# Designing a minibinder against a DinB-like protein

The target is a DinB-like domain-containing protein from Chloroflexota.

Target sequence: MRERRMVREIAPDPGGHRYLIKALAEAGNELAEELCAFPYRAVDMRDDDGWSARLIAAHVLAYEEMVVEYVRQILTRRNPELPVIDTEAVLDDPEACREDVEHMVWRFERLRHRLRYTLWELEERDWDRTGRHPYRGPLSIAQLVRELHLHDLENLWRARRLRERVTMRRGGPPRAEGRR

Starting binder sequence: MSNEGLSPEEVEEKKKIIFKRLKEVIKKYSKSLDYSNLMTLAQNVVAGLMKEKGVYVPFEEFEEEFEKNYNSR

The predicted pose of the binder on its target:
């Protein structure tokens, strides 16, 4: 007797949105694992662009907060004016960021769980609902979520490159094995 | 997003069914799935049940129930 998965196998996915929700879950898990894998004493070591594990975690968290807020406004109001939110403010004052990486990752994961819970319930037409950003113009939920996924991947790459660098500085094995 | 059109008794009965299934899923898969993968499975199962039963479970109620069962696994 075959086991049925009634919701996911029955519902059409014309925009690829269900696969995008799954991709968000995978990327979020990888981000969390990568950031939490930094040695505690290396979380403030910065790359040439000024990013550390703590700053990446703060940035990823702020970006998630922004997307959750935008989606909430779009779903509760008709085409709302979206507030300008600076998700890179932590780079302007990096010494102000003092939260533990693991605590920020935990907050990120909870927001991601809330966002995906909301996204699973959307009808296809809801993904096309928009808000108006003062500088970017109309932003749909679909666009916000696709951009979030790209943001996940960019920051996962940044975190992986940084962790390889801090691992090599500890006097580990010769570099011959250090490429991705 | 709401339980409009259901009596409080109907909502509670349907939620009990969903939470019973959630507990079963967590108990069954907690030894083979880590927290994140189990959360993903649980959300998928509950989303399907909410549509099937025509009842909405707020995220906060889902999260509380999930954490309770995960911590007692």
């Amino acid at each position: 007797m075959r086991e049925r998965r009634m919701v996911r196998e029955i519902a059409p996915d014309p925009g690829g949105h269900r696969y995008l929700i799954k991709a968000l879950a995978e990327a979020g898990n990888e981000l969390a694992e990568e950031l939490c894998a930094f040695p505690y004493r290396a979380v403030d070591m910065r790359d040439d662009d000024g990013w550390s594990a703590r700053l990446i975690a703060a940035h990823v968290l702020a970006y998630e907060e922004m997307v959750v807020e935008y989606v909430r406004q779009i779903l509760t109001r008709r085409n709302p004016e979206l507030p300008v939110i600076d998700t890179e403010a932590v780079l302007d004052d990096p010494e102000a960021c003092r939260e533990d990486v693991e605590h920020m990752v935990w907050r990120f994961e909870r927001l991601r769980h809330r966002l995906r819970y909301t996204l699973w319930e959307l009808e296809e037409r809801d993904w096309d609902r928009t808000g108006r950003h003062p500088y970017r113009g109309p932003l749909s939920i679909a666009q916000l979520v696709r951009e979030l996924h790209l943001h996940d991947l960019e920051n996962l790459w940044r975190a992986r490159r940084l962790r390889e660098r801090v691992t090599m500085r500890r006097g580990g094995p010769p570099r011959a094995e250090g490429r991705r | 997003m709401s339980n409009e059109g259901l009596s409080p008794e109907e909502v509670e009965e349907k939620k009990k069914i969903i939470f019973k299934r959630l507990k079963e899923v967590i108990k069954k898969y907690s030894k083979s799935l880590d927290y994140s993968n189990l959360m993903t499975l649980a959300q998928n199962v509950v989303a399907g049940l909410m549509k099937e039963k025509g009842v909405y479970v707020p995220f906060e109620e889902f999260e509380e129930e999930f954490e309770k069962n995960y911590n007692s696994r």

All structures and outcomes here come from computation, not from experiment.

Variant 1. Mutating the binder's Lys28 to Glu and Thr40 to Asn gives a predicted gain. Position 28, in helix 1, makes no lasting contact with the target in either form. In helix 2, Thr40 hydrogen-bonds to the target's Arg116, and Asn keeps that bond while also resting against the arginine. Its longer amide side chain may fit better, although the two mutations are not tested apart. This variant becomes the current lead.

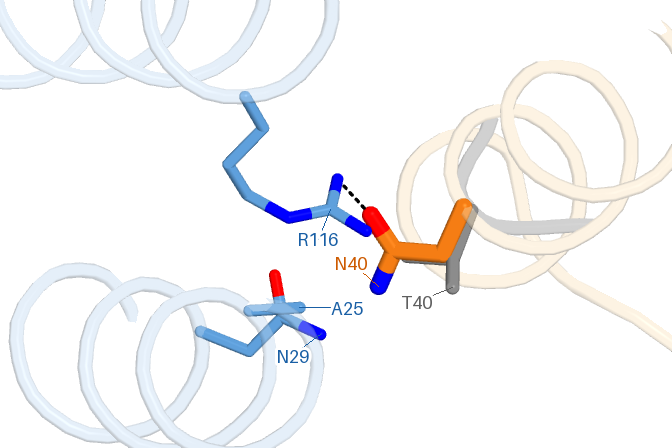
Thr40 to Asn near Ala25, Asn29 and Arg116, with the old side chain in gray, the new one in orange and the target's residues in blue. Throughout, dashed lines are the polar contacts of just the one model drawn; a bond that most other predictions lack is treated as absent in the text.

Variant 2. With Met1 to Phe and Asn40 to Gln, the binder ranks worse than the current lead. Met1, in the N-terminal loop, lies against the target's Glu121, which Phe only grazes, though binder Met50 picks up contact there. Gln40 leans on the target's Ala25 and gives up Arg116, so one extra methylene may carry the amide past its partner. Neither mutation is kept.

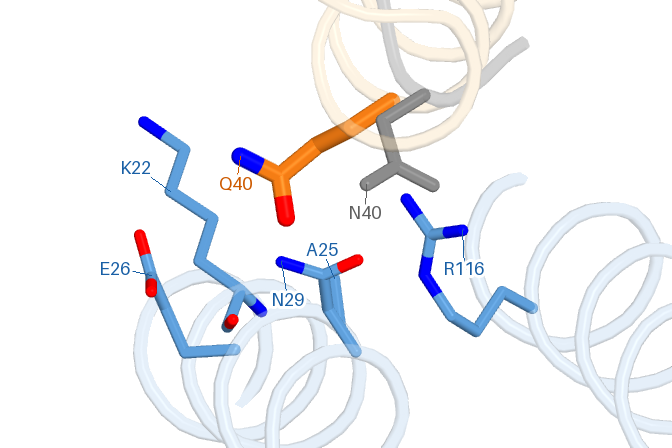
Asn40 to Gln, with the target's Lys22, Ala25, Glu26, Asn29 and Arg116.

Variant 3. Met1 to Ile and Val57 to Ala together bring a large predicted loss. In the current lead, the backbone of loop residue Val57 hydrogen-bonds to the target's Tyr117, and Met1 touches Glu121. The variant has no reliable docked position. Ala has the same backbone groups as Val, so any harm at 57 may come from weaker side-chain support for the loop. Both mutations are dropped.

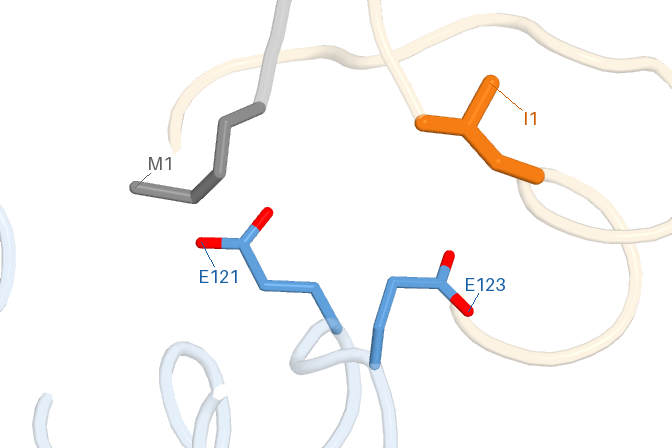
Met1 to Ile near the target's Glu121 and Glu123, with the variant laid onto the earlier design's pose.

Variant 4. Tyr35 to Phe and Lys51 to Arg, both in helix 2, leave the ranking about the same. Phe35 loses the contact that Tyr made with the target's His113. Lys51 only brushes target residues 120 to 123, whereas Arg hydrogen-bonds to the Trp120 backbone but also brings its positive charge near the target's Arg18. These changes and small rearrangements elsewhere may cancel, and the current lead stays.

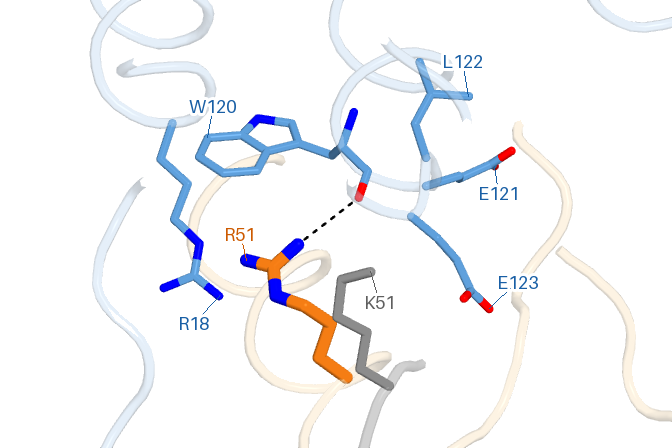
Lys51 to Arg, with the target's Arg18, Trp120, Glu121, Leu122 and Glu123.

Variant 5. Asn37 to Gly and Lys51 to Leu make the binder far less likely to bind, by the model. No dependable complex emerges, and the old contacts say little about why, since Asn37 has no stable target partner and Lys51 only a marginal one. Glycine may loosen helix 2, and Leu cannot donate side-chain hydrogen bonds as Lys and Arg can. The pair is discarded.

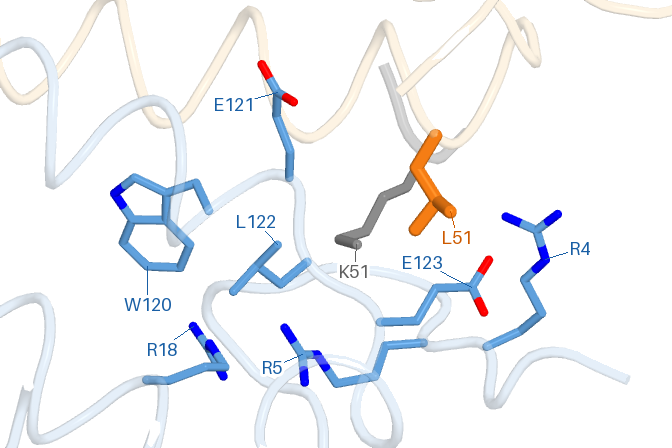
Lys51 to Leu, with target residues including Arg18, Trp120, Glu121 and Glu123.

Variant 6. When Asn40 goes to Trp and Tyr56 to Lys, the design ranks far worse. The model cannot place it with confidence. A bulky indole probably does not fit where Asn40 meets the target's Arg116, and Lys removes the loop's aromatic ring from the target's Glu121. Either could be responsible, and neither is carried forward.

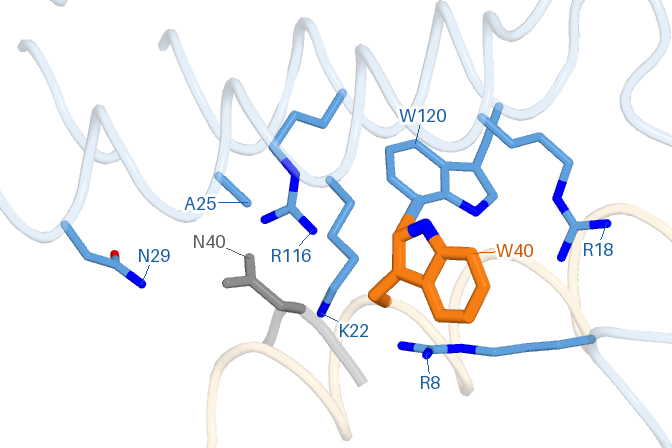
Asn40 to Trp, with target residues including Lys22, Ala25, Asn29, Arg116 and Trp120.

Variant 7. Asn44 to Asp in helix 2 and Phe59 to Tyr in helix 3 produce a large predicted gain. Asn44 simply rests on the target's Trp120, while Asp hydrogen-bonds to it and forms a salt bridge with Arg116. A carboxylate suits this spot, since both the indole NH and the arginine are donors. Tyr59 stays against the target's Arg114 and Tyr117, without the His113 contact that Phe had. The pose shifts, and binder Asn37 and Asn40 reach the target's Asn29 and Ala25, respectively. This is the new current lead.

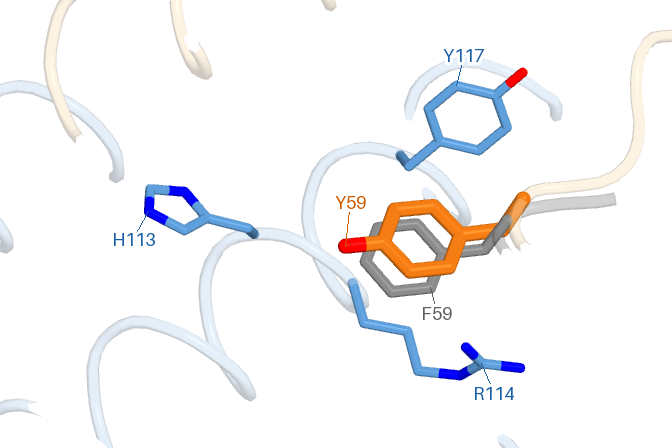
Phe59 to Tyr, with the target's His113, Arg114 and Tyr117.

Variant 8. For Ser36 to Tyr with Ala47 to Glu, the result is a large predicted loss. Both positions are small helix 2 residues facing the target: Ser36 hydrogen-bonds to Asn29 and His113, and Ala47 sits against Trp120. No trustworthy pose is found for the variant, plausibly because larger side chains keep the helix from approaching closely. The current lead is unchanged.

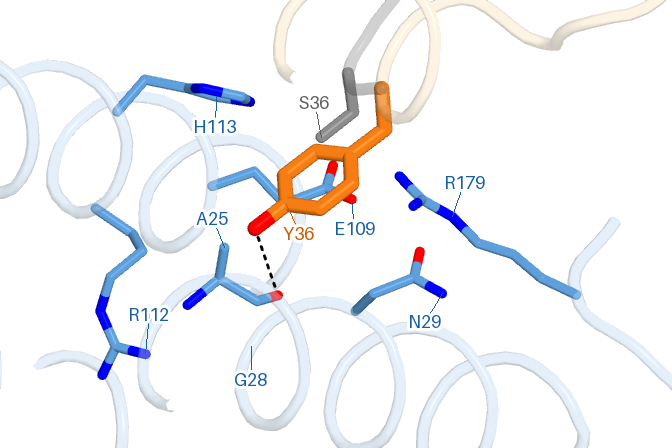
Ser36 to Tyr, with target residues including Ala25, Asn29, Glu109 and His113.

Variant 9. Asp44 to Asn, paired with Tyr56 to Phe, ranks far worse. Phe56 lies on the target's Glu121 just as Tyr did. Asn44, however, only rests on Trp120, losing both the hydrogen bond to it and the salt bridge with Arg116, and binder Ser36 lets go of the target's Asn29. Asn and Asp are nearly the same shape, so the missing charge is the likeliest cause. Asp44 and Tyr56 stay.

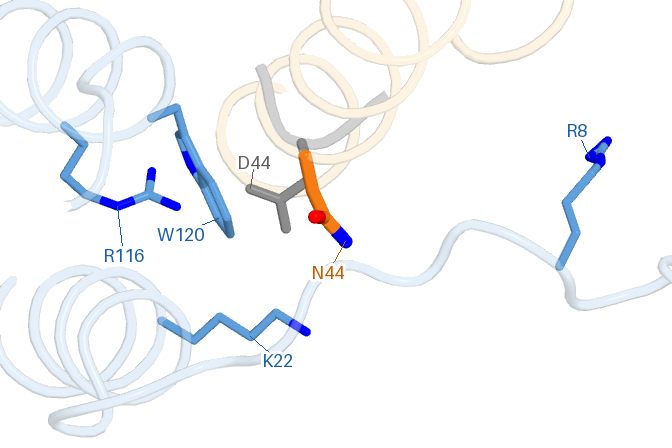
Asp44 to Asn, with the target's Arg8, Lys22, Arg116 and Trp120.

Variant 10. Asn40 to Ser and Asp44 to Asn leave the design much less likely to bind, by the model. Ser40 still hydrogen-bonds to the target's Arg116 but lacks the contacts of Asn with Ala25 and His113. Asn44 again has no salt bridge and now scarcely reaches Trp120. Binder Asp34 also comes near the like-charged Glu33 of the target. The variant is rejected, and its shared mutation with variant 9 strengthens the case for an acid at 44.

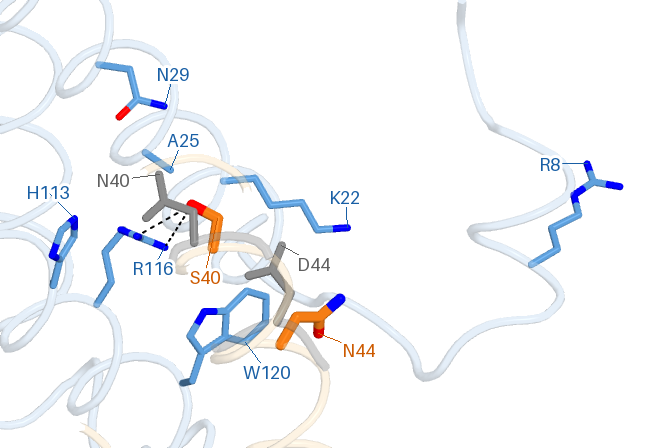
Asn40 to Ser and Asp44 to Asn, with target residues including Ala25, His113, Arg116 and Trp120.

Variant 11. Combining Leu41 to Gln with Tyr59 to Asp causes a large predicted loss. The model finds no convincing way to dock this binder. Leu41, in helix 2, has no persistent target contact, whereas Tyr59 lies against the target's Arg114 and Tyr117. Asp might seem a good partner for the arginine, but it cannot supply the broad surface of a ring. Both mutations are set aside.

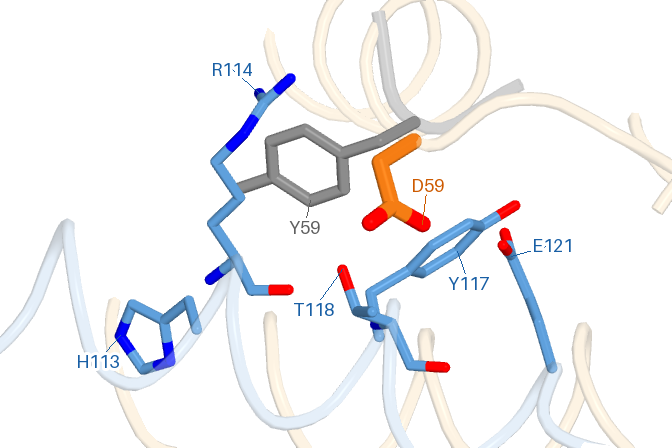
Tyr59 to Asp near the target's His113, Arg114 and Tyr117, with the variant laid onto the earlier design's pose.

Variant 12. Leu41 to Asn and Tyr59 to Phe make no appreciable difference to the ranking. Position 41 still has no target partner, and Phe59 covers the target's Arg114 and Tyr117 as Tyr does. Binder Gln43 trades a hydrogen bond to the Tyr117 backbone for one to Arg116. The current lead stays, but the comparison is useful: the ring at 59 seems to matter more than its hydroxyl. That points to Asp44 for the gain in variant 7 and, since a polar residue is tolerated at 41, to Asp59 for the loss in variant 11.

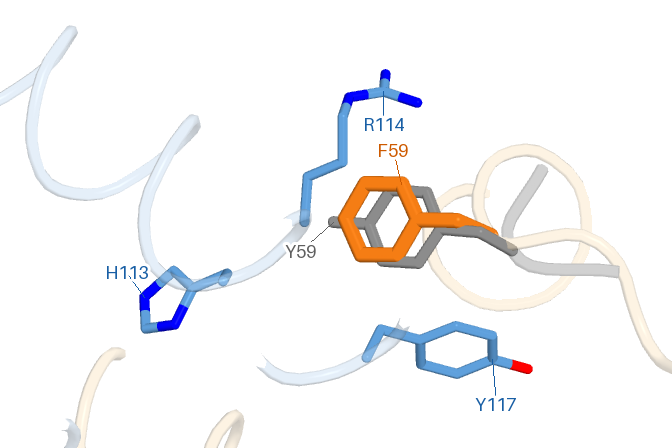
Tyr59 to Phe, with the target's His113, Arg114 and Tyr117.

Variant 13. With Met50 to Arg and Val57 to Ile, the design ranks better. Met50, in helix 2, rests on the target's Tyr117. Arg keeps that contact, adds a hydrogen bond to the tyrosine and forms a salt bridge with Glu121. Its long stem and charged tip appear well matched to a ring with an acid beside it. Ile57 preserves the backbone bond to Tyr117, and its share of the gain is unknown. Both mutations enter the current lead.

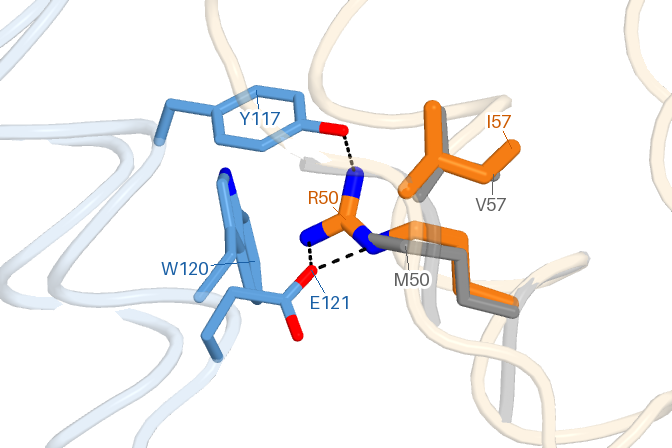
Met50 to Arg and Val57 to Ile, with the target's Tyr117, Trp120 and Glu121.

Variant 14. Arg50 to Gln and Glu60 to Arg yield a large predicted loss. The binder adopts a different pose, in which Gln50 just skims the target's Trp106 and Arg60 hydrogen-bonds to Asn29. Two salt bridges are gone, from Arg50 to the target's Glu121 and from Glu60, in helix 3, to its Arg114. In the old pose Arg60 would face another positive charge, which may explain the move. Neither mutation is retained.

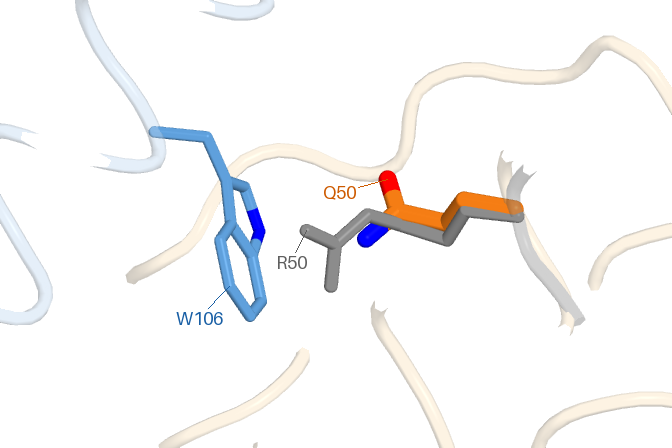
Arg50 to Gln near the target's Trp106, with the old binder laid onto the new pose.

Variant 15. Gln43 to Met, together with Ile57 to Val, ranks far worse. Gln43, in helix 2, hydrogen-bonds to the target backbone at His113 and Tyr117. Met lies against His113, Arg116, Tyr117 and Trp120 but makes neither bond. The pose shifts, and binder Asp44 exchanges the target's Arg116 for Arg18. Val57 keeps its backbone bond and served in earlier leads, so Met43 is the stronger suspect: broader nonpolar contact apparently cannot replace the bonds that position the helix. The current lead stands.

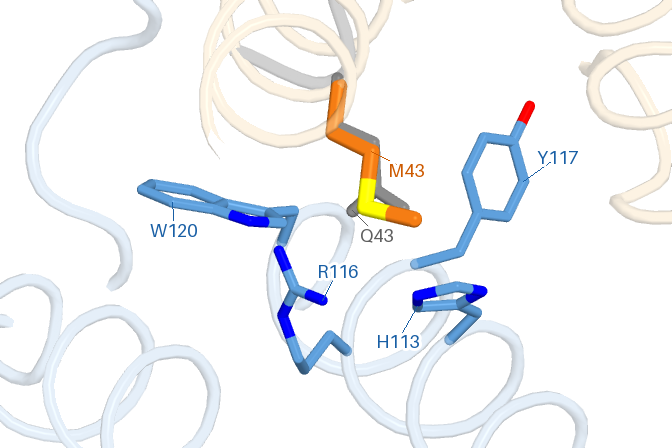
Gln43 to Met, with the target's His113, Arg116, Tyr117 and Trp120 and the old binder laid onto the new pose.

Variant 16. Ile26 to Val and Ser30 to Gly make the design more likely to bind, by the model. Both lie in helix 1, and neither holds a target contact before or after. Elsewhere, binder Ser36 gains a hydrogen bond to the target's His113 and Lys51 one to the Leu122 backbone, while Arg50 loses its bond to Tyr117. The effect is presumably indirect, and the contacts do not explain it. Both mutations are kept.

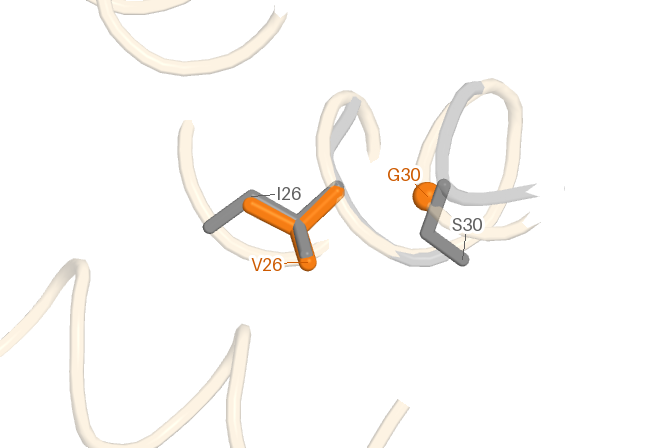
Ile26 to Val and Ser30 to Gly, with the old binder laid onto the new pose and no target residue close enough to draw.

Variant 16 is the best design overall, ranking far better than the start, with a confidently predicted interface. It carries Val26, Glu28, Gly30, Asn40, Asp44, Arg50, Ile57 and Tyr59.

Final binder sequence: MSNEGLSPEEVEEKKKIIFKRLKEVVKEYGKSLDYSNLMNLAQDVVAGLRKEKGVYIPYEEFEEEFEKNYNSR

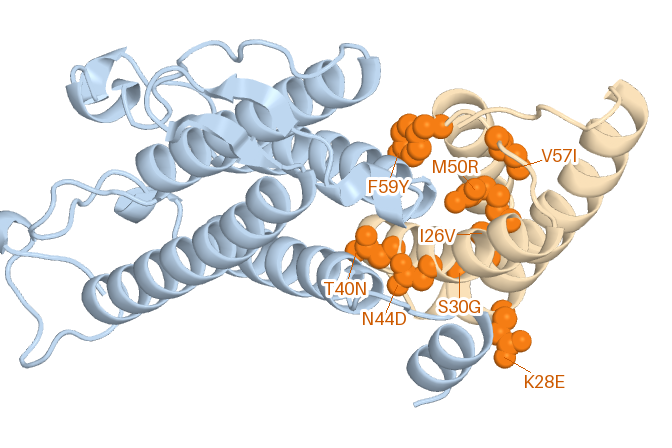
The whole final complex, with the target in pale blue, the binder in pale orange and the side chains that differ from the start as orange spheres.

The predictions favor a binder whose helix 2 meets the target with precisely sized polar side chains. They favor Asp at 44 for the target's Arg116 and Trp120, Gln at 43 for the backbone of His113 and Tyr117, and Asn at 40 for Asn29, His113 and Arg116. Small residues appear to suit 36 and 47. Helix 3 should offer an aromatic ring at 59, either Tyr or Phe, against Arg114 and Tyr117, with Phe62 also on Tyr117 and with Glu60 and Glu63 pairing with Arg114 and Arg110. Val or Ile at 57 and Lys or Arg at 51 are compatible with the prediction of binding. Arg50 arrives with a gain, though it is not among the final design's firm contacts.

The predictions disfavor removing the charge at 44, replacing the amide at 43 with a nonpolar group, adding bulk at 36, 40 or 47, losing the ring at 59 and putting a positive charge at 60. Since mutations are always tested in pairs, each of these preferences is an inference, best supported at positions 44 and 59.